Reading a minibinder interface with a GIY-YIG protein

The target is a bacterial GIY-YIG domain-containing protein, and the binder is a 91-residue minibinder.

Target sequence: MFCVYILRSKLDKSFYIGFAENLKERLAKHNKGLVLSTKNLRPMELIYAEAYKSKKDALIREKRLKQFAKGFASLKGRLKYSLMLQG

Starting binder sequence: SEEFLRRLIREMISFLGPDRARRILEDPAIRIFMVEILRVFVEEYEKRVEERGEDPEEVERALKPLFREYMREFRRGIEALEAELAEGAGQ

Structure prediction before any mutation:
């Protein structure tokens, strides 16, 4: 089984989308600071996971969810910047 | 406020169309991002109107174009999914 998952940072509420064959081991690596992209955002909370029989399907799903997350992060940053200039 | 939230939800449905809006709500992972977007905009509206006393109409006018950018990104993602499903036929 191939897992696609969403973590949320308890520090700043940002999302991380990932892929794992062993989700328990992967989550432990995140919270031990062994994953560079989430090291400074710990603790990371698992808020969603789904499993696929096909690795190809899991990787496609991960890519799609990352696209949604990227759009959100980009626009959230622009919203915050725009509000600072108006204040 | 609940009134602004309702207007955002109506904007989402009008922009995406009912079928695509339903698809977003039925996908638990994509719904997480939609709920967070709605929360961010409602919290910002409440901060500016209720805490700062700004004009509700002006705050809404400032926030809605940004909300439409988010809806455009989601529509683009859904359209890409629809195109892949049509090409893949049963994948």
């Amino acid at each position: 089984m191939f897992c696609v998952y969403i973590l949320r940072s308890k520090l700043d509420k940002s999302f991380y989308i990932g892929f794992a064959e062993n989700l328990k081991e992967r989550l432990a690596k995140h919270n031990k600071g062994l994953v560079l992209s989430t090291k400074n955002l710990r603790p990371m909370e698992l808020i969603y996971a789904e499993a696929y029989k096909s690795k190809k399907d899991a990787l496609i799903r991960e890519k799609r969810l990352k696209q949604f997350a990227k759009g959100f992060a980009s626009l959230k940053g622009r919203l915050k910047y725009s509000l600072m200039l108006q204040g | 406020s609940e009134e602004f939230l309702r207007r955002l939800i109506r904007e989402m449905i009008s922009f995406l169309g009912p079928d695509r809006a339903r698809r977003i709500l039925e996908d638990p992972a994509i719904r997480i991002f939609m709920v967070e977007i709605l929360r961010v905009f409602v919290e910002e509206y409440e901060k500016r109107v209720e805490e700062r006393g700004e004009d509700p109409e002006e705050v809404e006018r400032a926030l809605k174009p940004l909300f439409r950018e988010y809806m455009r990104e989601f529509r683009r993602g859904i359209e890409a999914l629809e195109a892949e499903l049509a090409e893949g036929a049963g994948q």

The site combines target strand residues, including Ile6, Phe15 and Tyr48, with a helical surface carrying Phe68, Phe72, Leu75 and Leu79. Several arginines accompany this hydrophobic patch, which the binder meets with helices 3 and 4. All structures here are modelled, and every stated effect on binding comes from a computed interface score, with no experiment behind it.

Each variant mutates the working design, meaning the best binder so far, and is compared with it.

What does L81D do in helix 4, where the leucine rests against target Arg64?

Result: The score is about the same, so leucine stays. Aspartate keeps the contact and adds a salt bridge to target Arg64, perhaps gaining only as much as it costs to pull water off both charges.

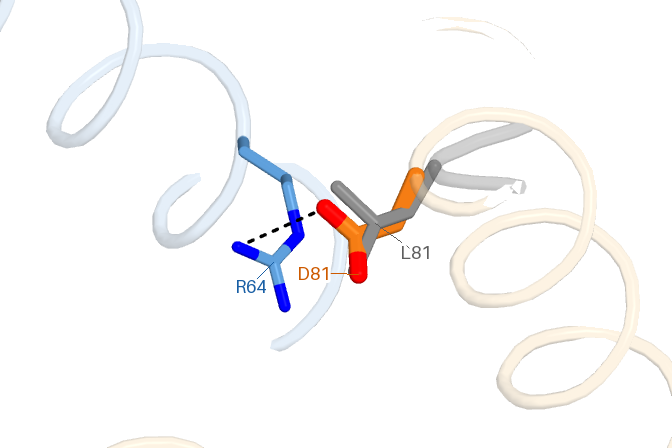
L81D beside target Arg64, with the old side chain in gray, the new one in orange and the target in blue. Throughout, dashed lines are the polar contacts of just the one model drawn; the text counts only contacts that most of the models share.

How does R48A fare, given that this helix 3 arginine hydrogen-bonds to target Gln86?

Result: The calculation has no real preference, and arginine stays. Alanine makes no lasting target contact, which suggests that the bond to this target loop is worth little.

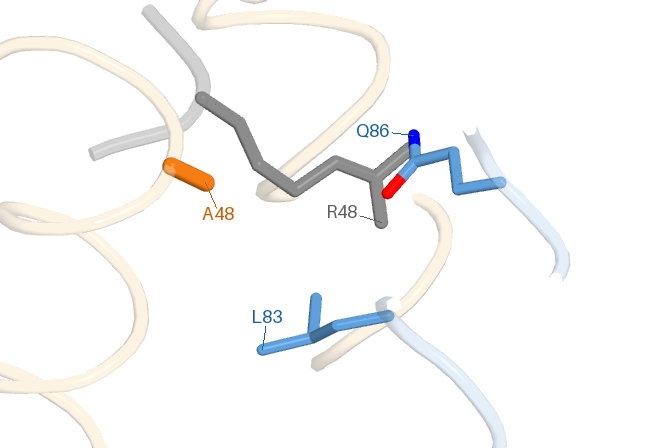
R48A with target Leu83 and Gln86.

What happens with G77N, at a helix 4 glycine that only grazes target Phe68?

Result: The variant is superior by the score and becomes the working design. Asparagine lies against target Gln67 and Phe68, and binder Ile78 also reaches that ring. The added side chain probably fills unused space, and replacing glycine may steady the helix.

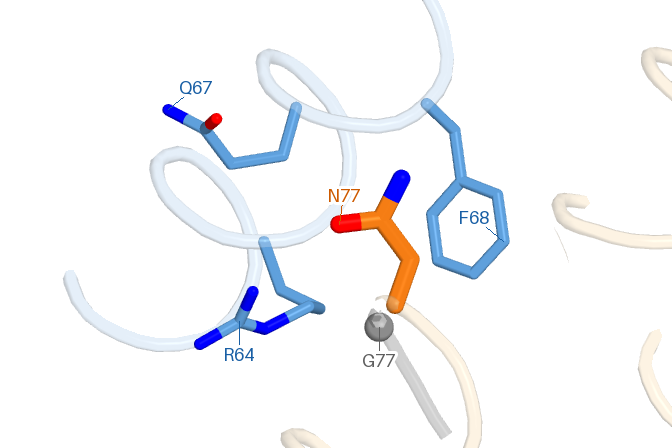
G77N with target Arg64, Gln67 and Phe68.

What if helix 3 takes P28V, F33K, E36L and R48N together? The proline touches target Tyr48, and the phenylalanine meets target Ile6, Phe15, Phe68 and Ala69. The glutamate pairs with target Arg8 while touching Phe15 and Phe72, and the arginine bonds to target Gln86.

Result: The calculation strongly disfavors this set. No reliable bound arrangement emerges, so there are no new contacts to read. A lysine charge in a hydrophobic pocket is a plausible cause, though it is not tested alone.

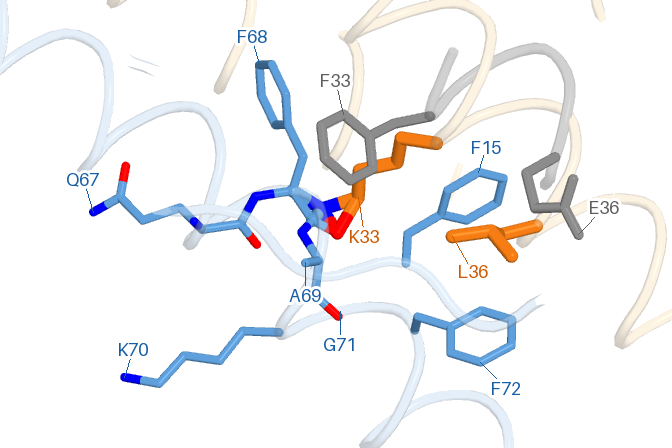
F33K and E36L with target residues including Phe15, Phe68 and Phe72.

What does F33S do by itself, taking the ring away from target Ile6, Phe15, Phe68 and Ala69?

Result: Serine is far inferior by the score. It touches only target Phe68 and Phe72, the binder shifts, and binder Ala29 leaves target Tyr48 and Leu65. The ring appears to be an anchor spanning the target's strands and helices, a gap too wide for a small polar group.

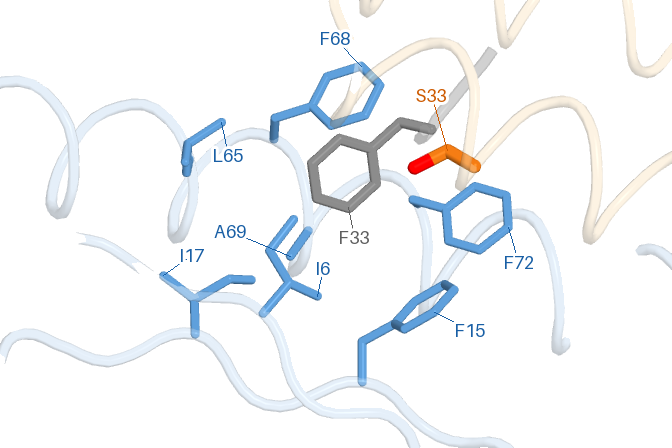
F33S among target residues including Ile6, Phe15, Phe68 and Phe72.

How does the charge reversal E44K play out, where the helix 3 glutamate leans on target Leu83?

Result: It is disfavored by the calculation. Lysine adds hydrogen bonds to the backbone of target Leu83 and Gly87, but binder Phe33 loses target Ile6, and binder Glu36 trades target Arg8 for Lys76. Extra positive charge may suit this basic surface poorly.

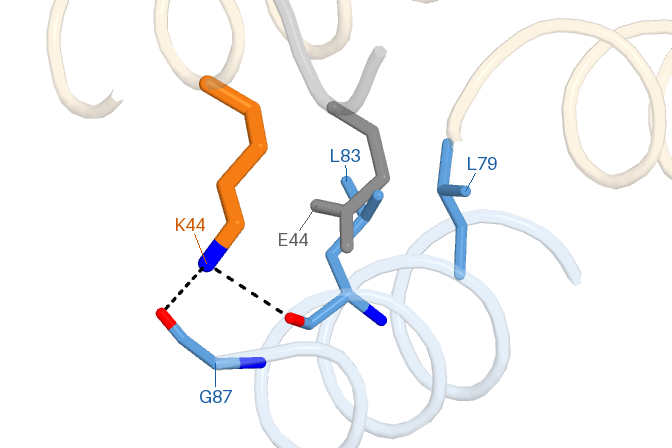
E44K with target Leu79, Leu83 and Gly87.

What comes of N77Y, which puts a ring where asparagine meets target Gln67 and Phe68?

Result: By the score, tyrosine is inferior. It hydrogen-bonds to target Arg61 and touches Arg64 and Phe68, but leaves Gln67, while binder Ile78 loses target Phe68. The ring may be too bulky to sit comfortably here.

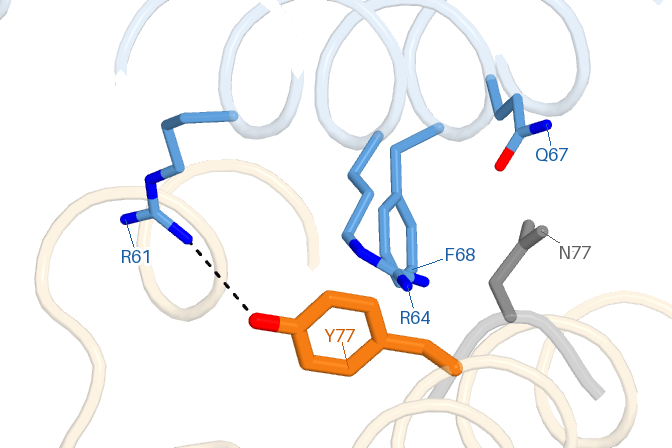
N77Y with target Arg61, Arg64, Gln67 and Phe68.

And F33L, which offers target Ile6, Phe15, Phe68 and Ala69 a different hydrophobic partner?

Result: The calculation disfavors leucine. It retains target Ile6 and Phe15 on the strands but misses Phe68 and Ala69 on the helical side. The pocket seems to need size and shape as well as hydrophobicity.

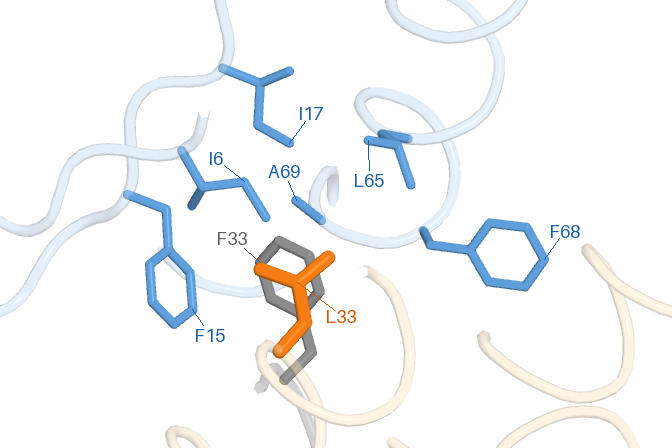
F33L among target residues including Ile6, Phe15, Phe68 and Ala69.

What follows from combining A29Y, E69Y, E73Q and L81Q? The helix 3 alanine contacts target Tyr48 and Leu65. In helix 4, the first glutamate pairs with target Arg78, the second brushes target Gly71, and the leucine meets target Arg64.

Result: The combination is inferior by the score. Binder Tyr29 spreads across target residues including Val4, Ile6 and Glu50, and the glutamines reach target Leu75 and Phe68, while binder Tyr69 finds no stable partner. A wider footprint evidently need not fit better, although no single mutation can be blamed.

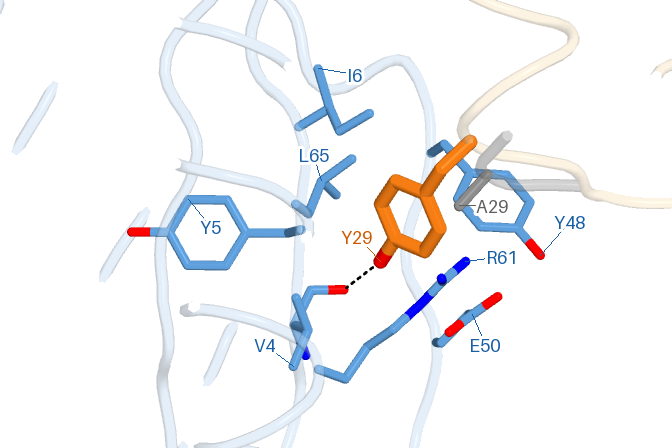
A29Y with target residues including Val4, Ile6, Tyr48 and Leu65.

How do I30F, Y70L, F74I and N77R work together? Binder Ile30, Phe74 and Asn77 all touch target Phe68, the last also meeting Gln67, while binder Tyr70 covers target Gly71 and Leu75.

Result: This variant is disfavored by the calculation. Binder Leu70 and Ile74 keep the same partners and binder Phe30 adds target Arg64 and Leu65, but the new arginine exchanges target Phe68 for Lys70. Binder Glu84 also loses its salt bridge to target Arg64. Poorer packing around target Phe68 is one possible explanation.

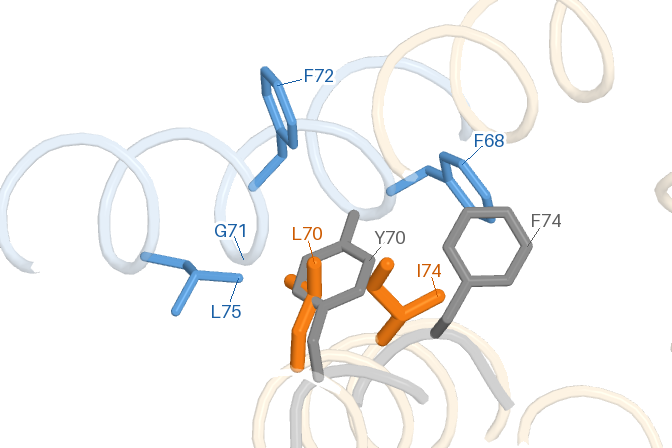
Y70L and F74I with target Phe68, Gly71, Phe72 and Leu75.

What is the effect of I37A, which trims a helix 3 side chain lying against target Phe72 and Leu75?

Result: The calculation favors alanine, and it joins the working design. It touches only target Phe72, but binder Leu66 now reaches target Leu79 and binder Glu73 meets target Gly71. Less bulk may let helix 4 settle closer, and alanine is also a good helix former.

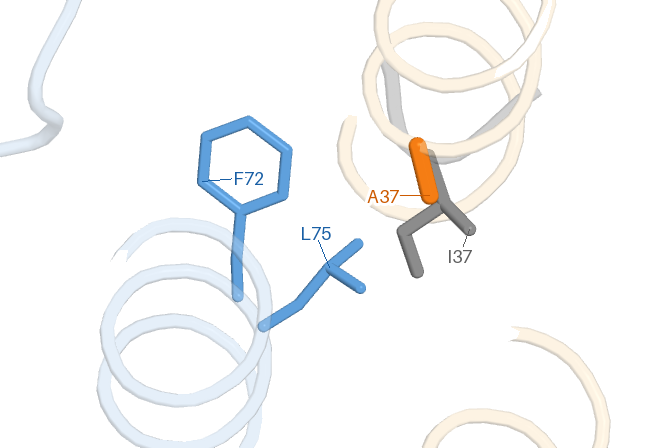
I37A with target Phe72 and Leu75.

Where do F33L, E44L, Y70L and E84Q lead? In order, the old residues occupy the pocket at target Ile6 and Phe68, touch target Leu83, cover target Gly71 and Leu75, and pair with target Arg64.

Result: They give a design that is inferior by the score. Binder Leu44 adds target Leu79, but binder Leu33 misses target Ile6, and the salt bridge to target Arg64 becomes a hydrogen bond. The loss agrees with F33L alone, though the other mutations may contribute.

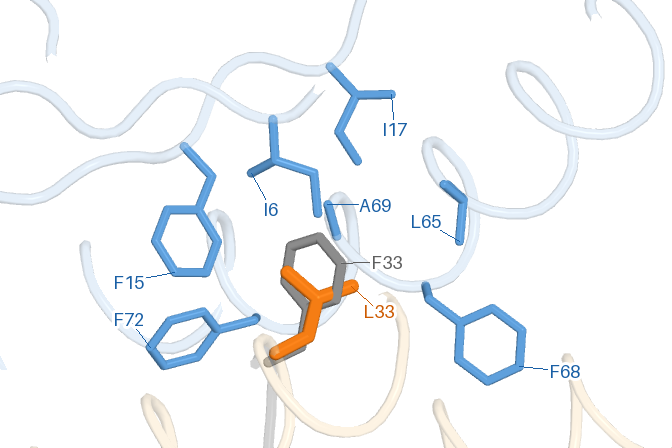
F33L with target residues including Ile6, Phe15, Phe68 and Phe72.

What about P28V, I32Y, E69H and N77T? The proline touches target Tyr48, and the isoleucine meets target Phe15, Ile47 and Tyr48. The glutamate pairs with target Arg78, while the asparagine touches target Phe68 and now bonds to the backbone of target Gln67.

Result: The set is heavily disfavored by the calculation. The binder moves, its Tyr32 bonds to the backbone of target Ile47 but leaves Phe15, and neither histidine nor threonine holds a target contact. Disturbing both helices at once may explain the size of the drop.

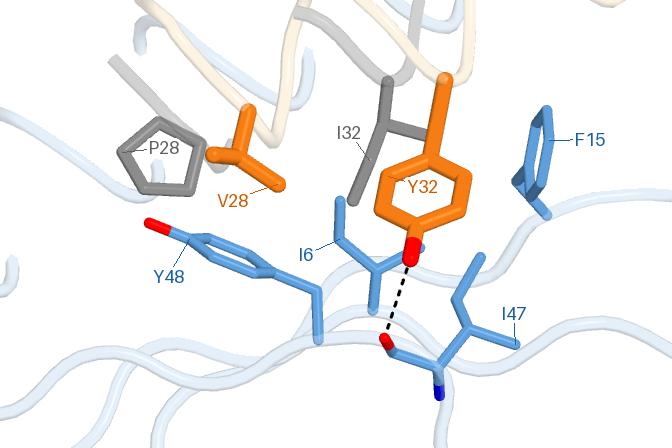
I32Y and P28V with target Ile6, Phe15, Ile47 and Tyr48.

How does N77Y behave with binder Ala37 in place, again replacing the asparagine at target Gln67 and Phe68?

Result: Tyrosine is once more inferior by the score. It touches both residues but lacks the hydrogen bond to the backbone of target Gln67. The two tyrosine variants suggest that a compact amide fits better than a large ring.

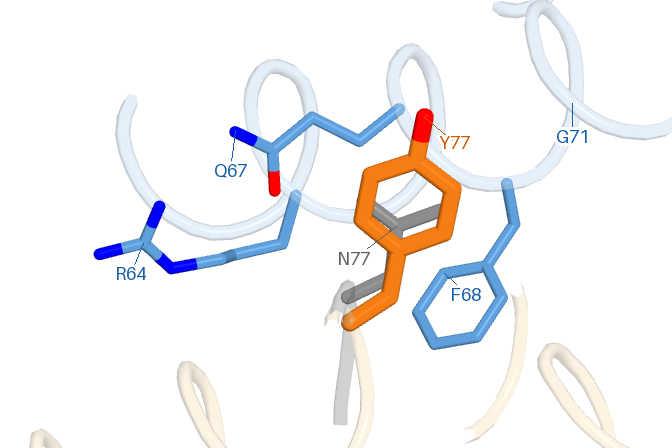
N77Y with target Arg64, Gln67, Phe68 and Gly71.

What does L81V change by shortening the side chain against target Arg64?

Result: The score is essentially level, and leucine remains. Valine keeps the same contact, so, taken with the aspartate variant, this position looks tolerant.

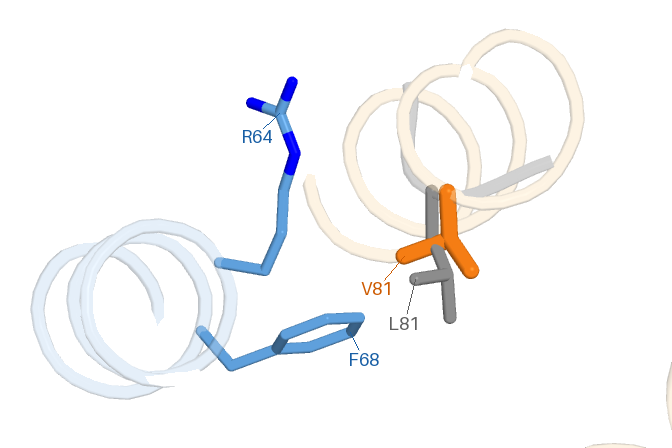
L81V with target Arg64 and Phe68.

What happens when E69V replaces the helix 4 glutamate that forms a salt bridge with target Arg78?

Result: The calculation is roughly indifferent, and glutamate is kept. Valine still rests against the arginine, suggesting that this particular charge pair adds little beyond simple contact.

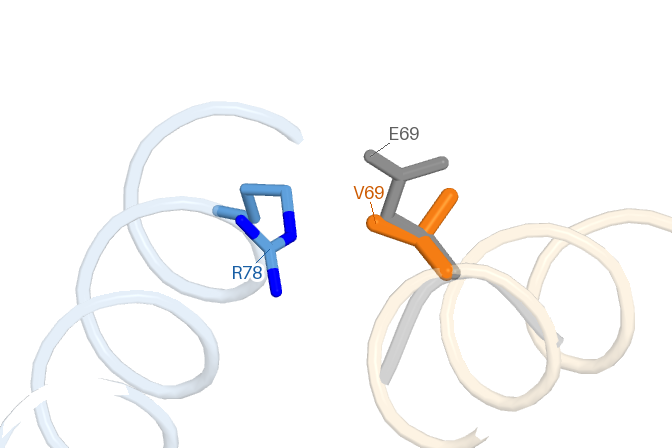
E69V with target Arg78.

How does helix 3 respond to I32Q, F33Y, A37D and E44Q? The isoleucine lies on target Phe15, Ile47 and Tyr48, and the phenylalanine fills the neighboring pocket. The alanine meets target Phe72 and the glutamate target Leu83.

Result: By the score, this variant is far inferior. The binder changes position, its Gln32 loses target Phe15, and its Tyr33 loses target Ile6. Both tyrosine and aspartate engage target Lys76. The added polar groups probably suit the hydrophobic center badly, though their effects cannot be separated.

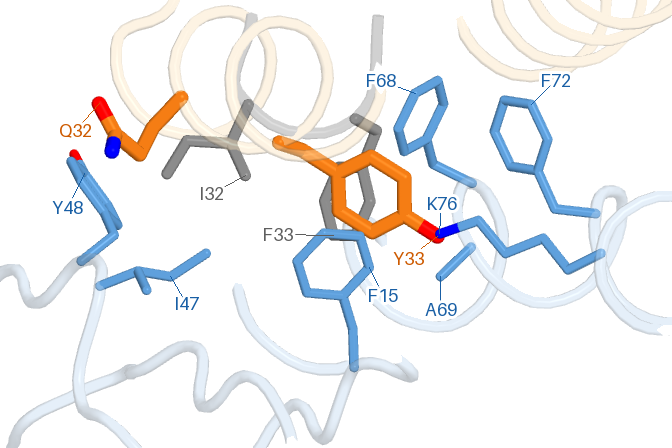
F33Y and I32Q with target residues including Phe15, Ile47, Phe68 and Lys76.

What do E36A, F41L, L66E and Y70F do together? In helix 3, the glutamate pairs with target Arg8 and touches Phe15 and Phe72, while the phenylalanine meets target Leu75. In helix 4, the leucine touches target Leu79 and the tyrosine target Gly71 and Leu75.

Result: The variant is favored by the calculation, and all four mutations are carried forward. Binder Glu66 takes over the salt bridge to target Arg78 from binder Glu69 and adds a backbone hydrogen bond. Binder Leu41 gains target Leu79, binder Phe70 gains target Phe72, and binder Ala36 keeps its aromatic neighbors without the salt bridge. Closer hydrophobic packing and a better placed charge may both help, but no mutation can take the credit alone.

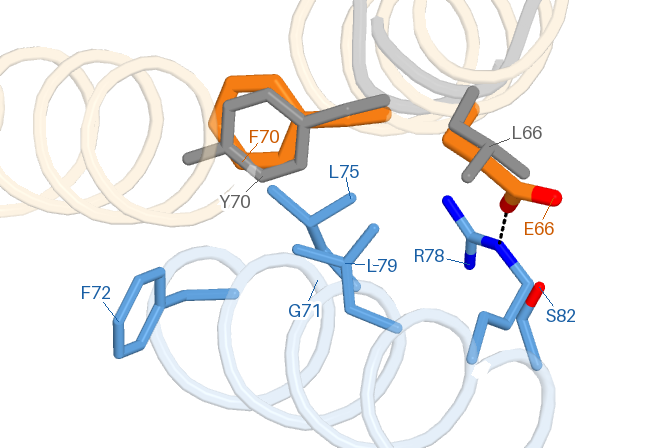
Y70F and L66E with target residues including Phe72, Leu75, Arg78 and Leu79.

The best design overall carries E36A, I37A, F41L, L66E, Y70F and G77N. It is far superior to the start by the score, and its interface is predicted with confidence.

Final binder sequence: SEEFLRRLIREMISFLGPDRARRILEDPAIRIFMVAALRVLVEEYEKRVEERGEDPEEVERALKPEFREFMREFRRNIEALEAELAEGAGQ

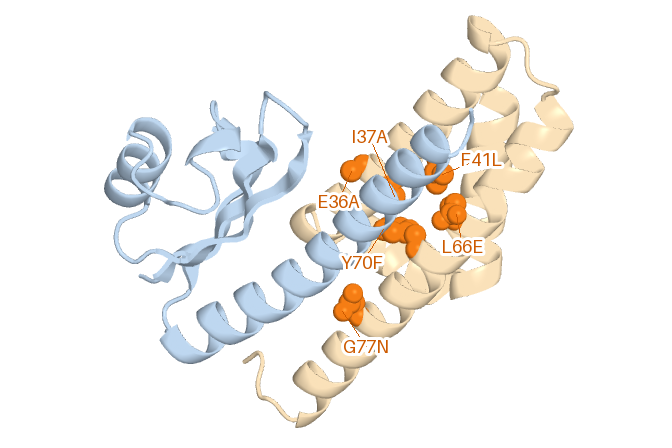
The final complex, with the target in pale blue, the binder in pale orange and side chains that differ from the start as orange spheres.

Above all, the predictions favor phenylalanine at binder position 33, bridging target Ile6 and Phe15 on one side and Phe68 and Ala69 on the other. Hydrophobic binder residues such as Ile30, Ile32 and Phe74 accompany it. Single mutations also support a small alanine at binder position 37 and asparagine at 77. Binder Ala36, Leu41, Glu66 and Phe70 are favored as a group, placing nonpolar side chains on the hydrophobic patch and an acid beside target Arg78. Binder positions 48, 69 and 81 tolerate the single mutations tried.

The predictions argue against shrinking the anchor at binder position 33, adding polar groups around it, or placing lysine at 44 or tyrosine at 77. They favor a close fit at the hydrophobic center, and an extra hydrogen bond or salt bridge is no guarantee of better predicted binding.